User: The target is a TIGR03618 family F420-dependent PPOX class oxidoreductase from Actinomycetota, possibly a single domain: MEKLTERQAAFLHEEPNVAVVVALRDDGTPQQTVVWVDSDGEHVVLNLNNFRAKLEHMRRDPRVSVLTIDRTNPFRWLGVEGKVVEITTDGAYDHIVNQARIYLGRDTYALGEGEERILVKIRPDRVEARSIE

The starting binder is a nanobody: QVQLQESGGGLVQAGGSLRLSCAASGTISFTYAMGWYRQAPGKERELVAGIGKYGFAFYADSVKGRFTISRDNAKNTVYLQMNSLKPEDTAVYYCAVIPLIRGSSSKSYDYWGQGTQVTVSS

Here is the predicted structure of the unmutated complex.
Amino acid sequence: MEKLTERQAAFLHEEPNVAVVVALRDDGTPQQTVVWVDSDGEHVVLNLNNFRAKLEHMRRDPRVSVLTIDRTNPFRWLGVEGKVVEITTDGAYDHIVNQARIYLGRDTYALGEGEERILVKIRPDRVEARSIE
Amino acid sequence: QVQLQESGGGLVQAGGSLRLSCAASGTISFTYAMGWYRQAPGKERELVAGIGKYGFAFYADSVKGRFTISRDNAKNTVYLQMNSLKPEDTAVYYCAVIPLIRGSSSKSYDYWGQGTQVTVSS
Repeated sequence: MEKLTERQAAFLHEEPNVAVVVALRDDGTPQQTVVWVDSDGEHVVLNLNNFRAKLEHMRRDPRVSVLTIDRTNPFRWLGVEGKVVEITTDGAYDHIVNQARIYLGRDTYALGEGEERILVKIRPDRVEARSIE
Repeated sequence: QVQLQESGGGLVQAGGSLRLSCAASGTISFTYAMGWYRQAPGKERELVAGIGKYGFAFYADSVKGRFTISRDNAKNTVYLQMNSLKPEDTAVYYCAVIPLIRGSSSKSYDYWGQGTQVTVSS
């Protein structure tokens, strides 16, 4: 079981690169979708709205993969295979506001009707990086 | 325990410049930015700028293009270069540790400096 280095976690935390997350459908086929990404140092962290189908997949089968490529340098990337260990609304709204600062350059995030933010925490099992320590 | 010490405030005419410094003592996780909030009389404290340990900077819309934040990790110090100052920039500027992610078991940190007055005369 491999862990993120601080520099790898910071790549996810400080640099607004959209990531591809892969979750497993009922039949075991991969669903690839595009997400914002973060890290608390220990986990890969996603912030999803409550309407996303991938949440159902993740609750059933916690195996996920997340690939993040530096949008300005394709030789710089981080691949993480891991398992979802927490799905929570706790702190999720404050977190998406912070994500809006990083990804959109804004201090606010407007929720749609019925929208609830959800944090997904992924514990890494395998970490592969290029040009990131 | 983190302690923050601001310096660099003062009185300046509109169009002028000031540079604020904030030195931190103690350990700050990379998940926090360091930066500034400001509070004008009768108004709420608002974010001005922040910078992460690895150099990602963010700014309030009202200061983009005029203010630049930078960080010297060896000195544990952040700097705010304020150019093209306007009277509406008049406020007390507080150095702060800014939480950017609240992890599954992390604590909230609310560390503020004592504040430094910036006054921009017309």

Where does it sit?

Reply: Against the target's helix around Glu6 to Glu14, its loop around Asp40, and another helical stretch around Asn98 and Arg101. Numbering is sequential along each chain, without an antibody scheme, and residues are the binder's unless assigned to the target. Every structure and binding outcome here is computed rather than measured.

User: The first trial pairs p.Lys53Asn with p.Gly103Tyr. Lys53 in CDR2 forms a salt bridge with target Glu6 and a backbone hydrogen bond with target Glu14; Gly103 in CDR3 has no steady contact. Does the modelled complex tighten or loosen?

Reply: It loosens greatly, leaving no reliable pose. Neutral asparagine cannot keep the salt bridge, a plausible cause, though the bulky tyrosine may contribute.

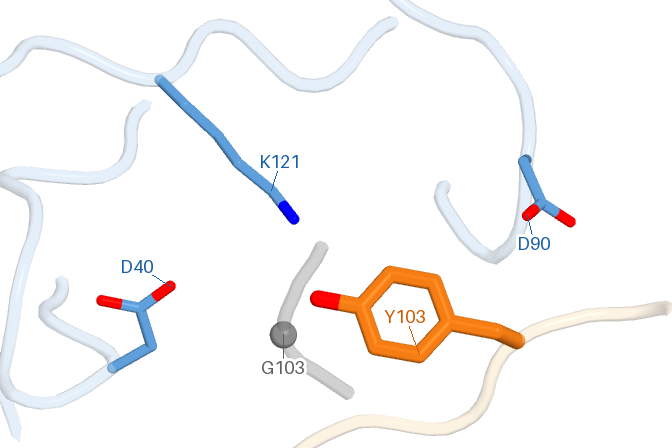
p.Gly103Tyr overlaid on the earlier pose near target Asp40, Asp90 and Lys121, with old side chains gray, new ones orange and target residues blue. Here and below, any dashes link polar atoms that lie close in one sampled model; some don't hold up in repeat predictions, and the text doesn't count them.

User: Next come p.Thr31His and p.Tyr59Gly. Thr31 in CDR1 has a backbone hydrogen bond with target His13 and rests against target Asp40; Tyr59 makes no lasting contact. Any predicted binding penalty?

Reply: None; it's a bonus, and this becomes the running best. His31 hydrogen-bonds to target Asp40's backbone, Gly59 grazes target Gly105, and Phe30 shifts from target Glu6 toward Asp40. CDR1 may fit better, but neither substitution is isolated.

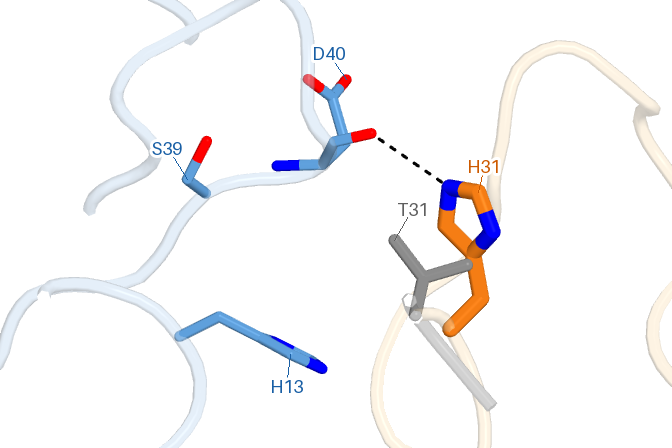
p.Thr31His beside target His13, Ser39 and Asp40.

User: Take p.Lys53Arg with p.Ile101Ser. Lys53 pairs with target Glu6, while Ile101 nestles among target His13, Asp38 to Asp40, Val45 and His95. Is the binder predicted to attach better?

Reply: No, less well. Arg53 keeps the backbone bond but loses the salt bridge, Ser101 only skims the surface, and His31 loses its hydrogen bond. Positive charge alone seems insufficient at 53, though either substitution could be responsible.

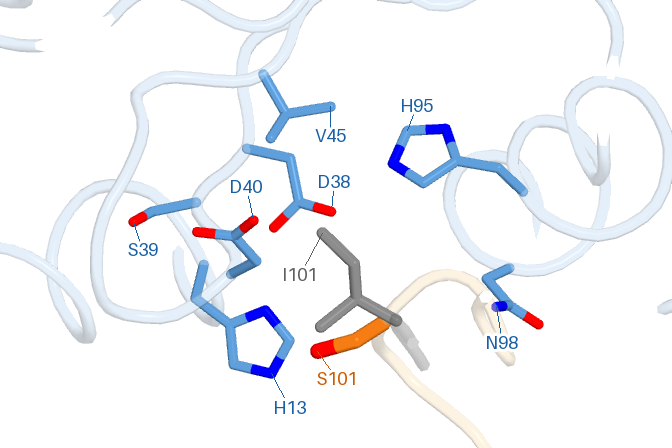
p.Ile101Ser among target His13, Asp38, Asp40 and Val45.

User: Consider p.Gly52Tyr and p.Ile98Gln. Gly52 brushes target Glu14, and Ile98 lies against target Arg101. Relative to the running best, is predicted binding tighter or looser?

Reply: Far looser, with no trustworthy pose. Tyrosine may crowd CDR2, and polar glutamine may suit the arginine's hydrocarbon stem poorly.

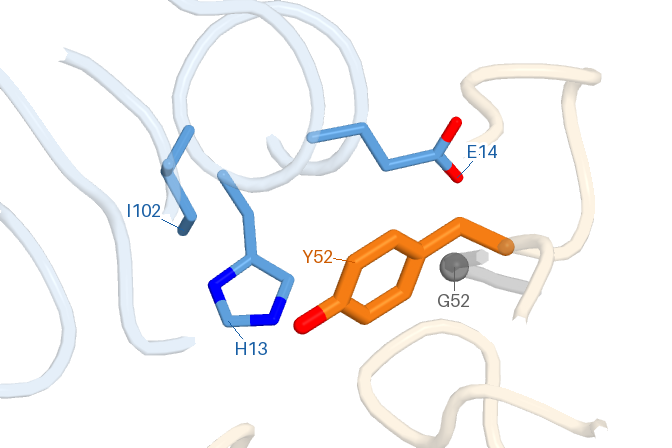
p.Gly52Tyr near target His13, Glu14 and Ile102.

User: Now p.Tyr54Lys, p.Phe56Ser and p.Leu100Phe. Tyr54 hydrogen-bonds to target Glu6 and covers target Arg7, Ala10 and Glu14. Phe56 contacts target Glu14 and Glu15; Leu100 contacts target His13, Asn98 and Ile102. Is predicted binding worse?

Reply: Yes, much worse, and the binder's placement becomes uncertain. Removing both rings probably strips away CDR2's packing surface, obscuring any effect of Phe100.

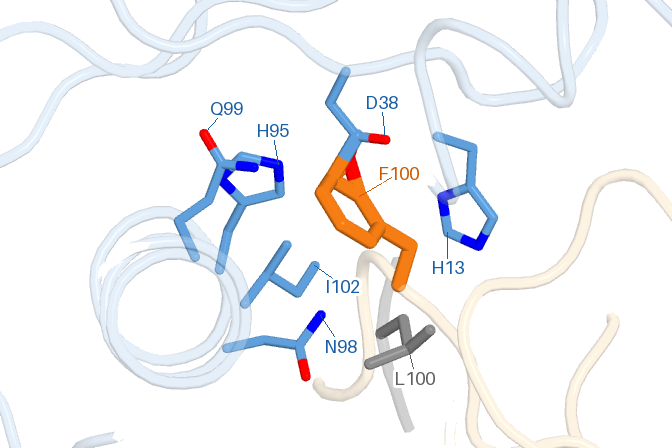
p.Leu100Phe near target His13, Asn98 and Ile102.

User: Report the expected outcome of p.Phe56Ile with p.Arg102Gln. Phe56 lies over target Glu14 and Glu15, and Arg102 forms a salt bridge with target Asp90.

Reply: Likely severely impaired, without a dependable pose. Branched isoleucine may not replace a flat ring, and glutamine removes the charge.

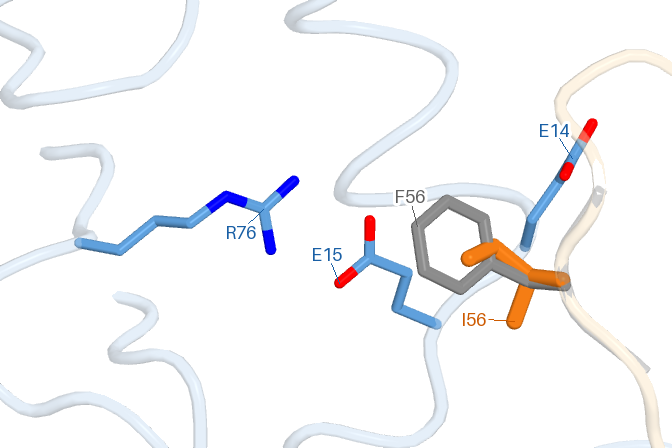
p.Phe56Ile beside target Glu14, Glu15 and Arg76.

User: What about p.Tyr54Gln and p.Gly59Glu? Tyr54 lines the target's first helix, and Gly59 just reaches target Gly105. Does the modelled complex tighten or loosen?

Reply: It loosens sharply, and no clear pose emerges. Glutamine can hydrogen-bond but lacks tyrosine's broad face, which may matter; Glu59's share is unknown.

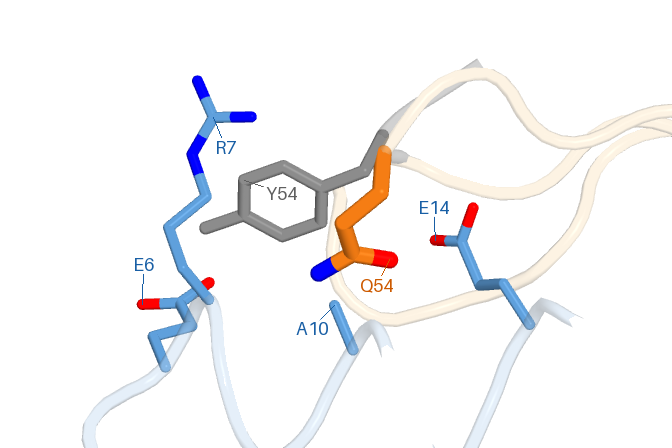
p.Tyr54Gln overlaid on the earlier pose, with target Glu6, Arg7, Ala10 and Glu14.

User: Next are p.His31Lys, p.Phe58Tyr and p.Ile101Glu. His31 bonds to target Asp40's backbone, Phe58 leans on target Arg101 and Ile102, and Ile101 sits between target His13 and His95. Any predicted penalty?

Reply: None; binding is predicted to improve, making this the running best. Lys31 lies against target Asp40 and has a backbone hydrogen bond with target His13. Tyr58 keeps the ring's contacts, Phe30 regains target Glu6, and Glu101 has no steady contact. Lysine may suit the acidic loop, though credit cannot be divided. Isoleucine at 101 appears dispensable here.

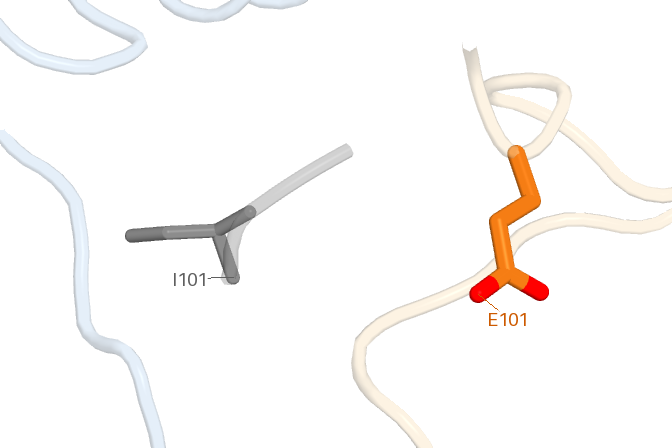
p.Ile101Glu with the old binder overlaid on the new pose and no target residue close enough to draw.

User: Take p.Phe30Pro, p.Phe56Tyr and p.Pro99Ser. Phe30 covers target Glu6, Ala9, Ala10, His13 and Gly41; Phe56 spans target Glu14 to Pro16; Pro99 meets target Asn98. Is attachment predicted to improve?

Reply: No, it falls steeply, with no credible pose. Moving prolines in and out may reshape both loops, so the added hydroxyl at 56 cannot be judged alone.

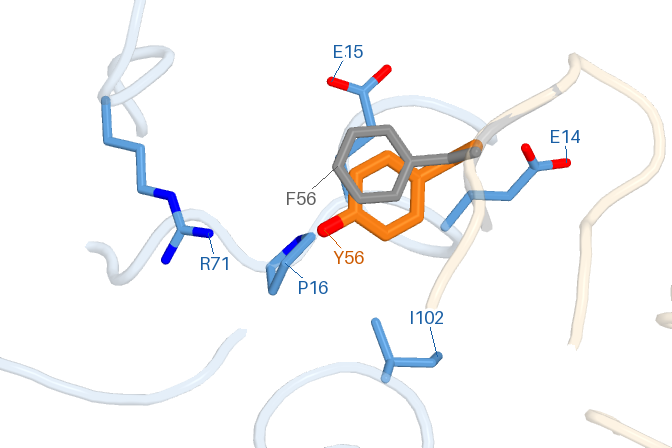
p.Phe56Tyr near target Glu14, Pro16 and Arg71.

User: Now p.Gly52Lys, p.Phe56Arg and p.Ile98Glu. Gly52 and Phe56 adjoin target Glu14, and Ile98 contacts target Arg101. Is predicted binding tighter or looser?

Reply: Much looser, and the pose is unresolved. The new charges look complementary, but shape and packing probably matter more here.

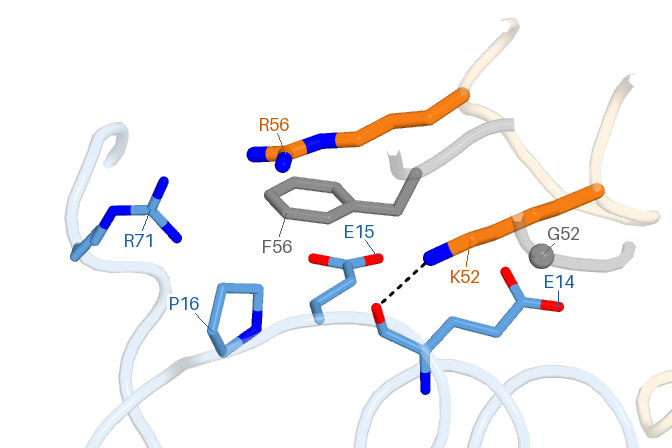
p.Phe56Arg and p.Gly52Lys near target Glu14, Glu15 and Pro16.

User: Consider p.Lys53Ser with p.Tyr54His. Both original residues engage target Glu6 and Glu14. Is predicted binding worse than the running best?

Reply: Yes, far worse, with no settled pose. Serine lacks the charge and histidine is shorter than tyrosine, so both links to target Glu6 may be lost.

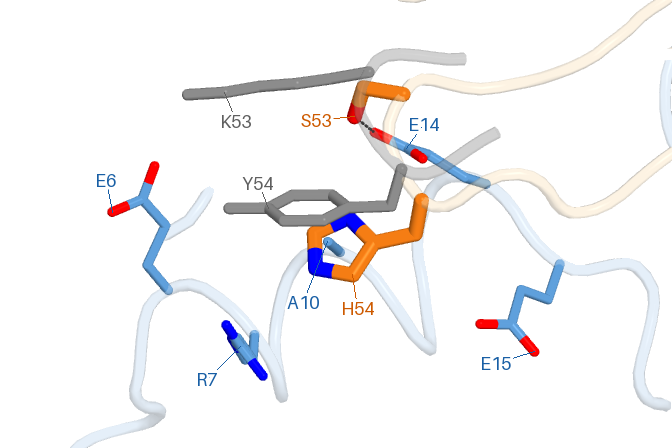
p.Tyr54His and p.Lys53Ser facing target Glu6, Ala10 and Glu14.

User: Report the expected outcome of p.Phe30Arg, p.Tyr54His and p.Pro99Gln. Phe30 and Tyr54 both cover target Ala10, while Pro99 touches target Asn98.

Reply: Likely heavily impaired, with uncertain placement. The target's small alanines probably favor large rings over more polar replacements.

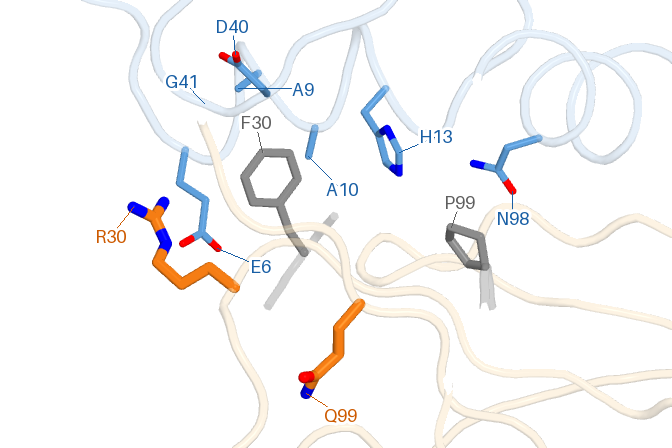
p.Phe30Arg and p.Pro99Gln overlaid on the earlier pose, near target Ala10, His13 and Asn98.

User: Next, p.Gly52Ser and p.Phe56His, whose original residues both neighbour target Glu14. Does the modelled complex tighten or loosen?

Reply: It loosens drastically, leaving no reliable pose. Even serine may be too large at 52, or histidine too polar against target Pro16.

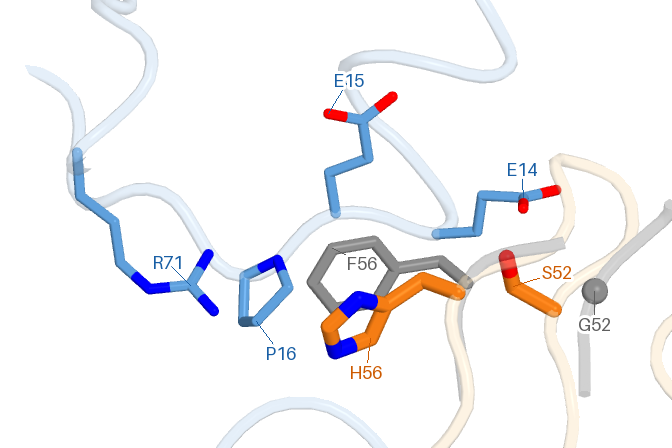
p.Phe56His and p.Gly52Ser overlaid on the earlier pose, beside target Glu14 and Pro16.

User: Take p.Gly55Arg, p.Phe56Gln and p.Tyr58Phe. Gly55 and Phe56 make backbone hydrogen bonds with target Glu14; Tyr58 contacts target Arg101 and Ile102. Any predicted penalty?

Reply: Yes, a large one, and no convincing pose. Phe58 appears in earlier bound models, so suspicion falls more on disrupting the turn at 55 and 56.

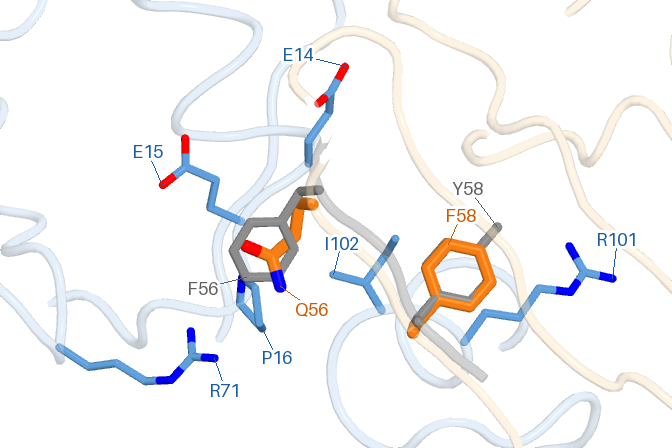
p.Phe56Gln and p.Tyr58Phe with target Glu14, Pro16, Arg101 and Ile102.

User: Now p.Tyr32Ile and p.Arg102Ser. Tyr32 grazes target His13, and Arg102 no longer has a steady partner. Is the binder predicted to attach better?

Reply: No, far less well, without a clear pose. The contacts do not explain this; either residue might support loop shape.

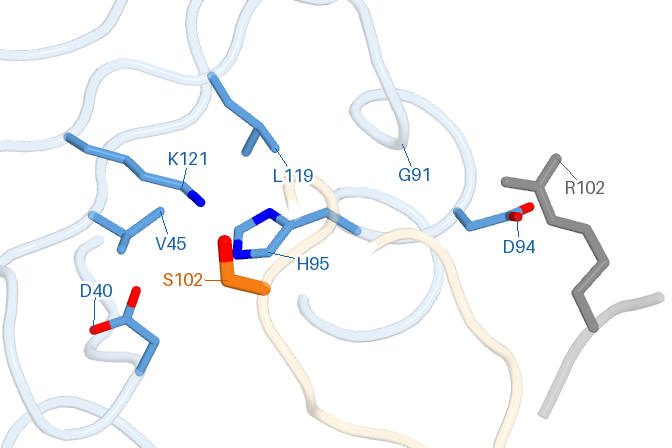
p.Arg102Ser overlaid on the earlier pose, near target Asp40, Asp94 and His95.

User: Consider p.Lys31Tyr with p.Gly59Ser. Lys31 contacts target His13 and Asp40, while Gly59 skims target Gly105. Is predicted binding tighter or looser?

Reply: Much looser. Tyr31 hydrogen-bonds to the backbone of target Asp40 and Gly41, and Ser59 still skims Gly105. However, Phe30 loses target His13 and Gly41, and Pro99 loses target Asn98. The new ring may displace Phe30, costing more than its bonds repay.

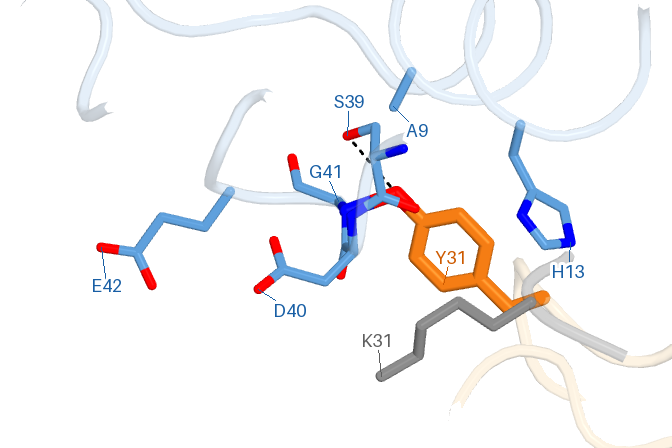
p.Lys31Tyr beside target His13, Asp40 and Gly41.

User: Take p.Phe30Leu and p.Tyr58Ser. Phe30 lies along the target's first helix, and Tyr58 against target Arg101 and Ile102. Is predicted binding worse?

Reply: Yes, far worse, with no dependable pose. Smaller side chains probably leave both patches undercovered.

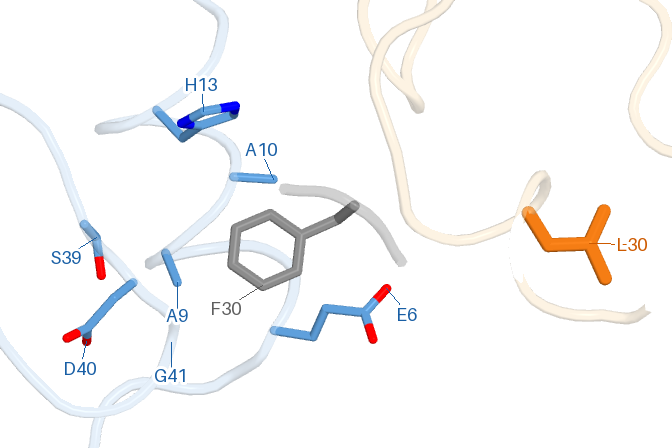
p.Phe30Leu overlaid on the earlier pose, near target Ala9, Ala10 and His13.

User: Which design is best overall, and what does this target want?

Reply: The one carrying p.Thr31Lys, p.Phe58Tyr, p.Tyr59Gly and p.Ile101Glu relative to the start. It has a confidently modelled interface and far better predicted binding: QVQLQESGGGLVQAGGSLRLSCAASGTISFKYAMGWYRQAPGKERELVAGIGKYGFAYGADSVKGRFTISRDNAKNTVYLQMNSLKPEDTAVYYCAVIPLERGSSSKSYDYWGQGTQVTVSS

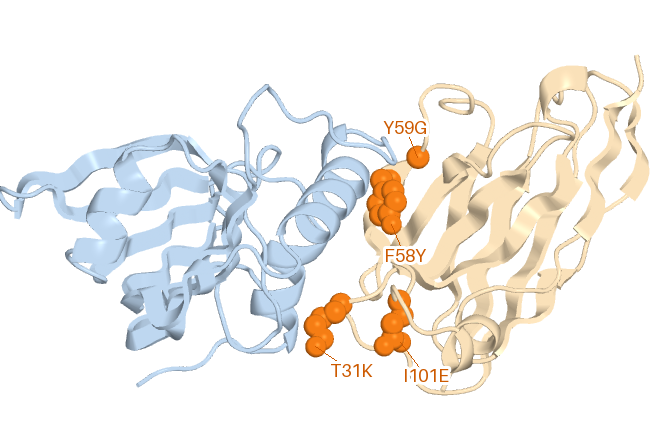
The final complex, with target pale blue, binder pale orange and side chains differing from the start as orange spheres.

The predictions favor large rings at Phe30 and Tyr54 over the target's first helix, Lys53 paired with target Glu6, and a CDR2 turn whose backbone grips target Glu14, with glycines at 52 and 55 and Phe56 against target Pro16. Lys31 suits the target's Asp40 loop. Around target Arg101 they favor a ring at 58 and hydrophobic Ile98 and Leu47, with framework Tyr37 hydrogen-bonding to target Arg101 and Asp107. Pro99 rests on target Asn98, while position 101 needs no steady contact.

They disfavor shrinking those rings, replacing Lys53, filling the glycine positions or trading packing for apparently complementary charge. Because substitutions always come in groups, each single-position preference remains an inference.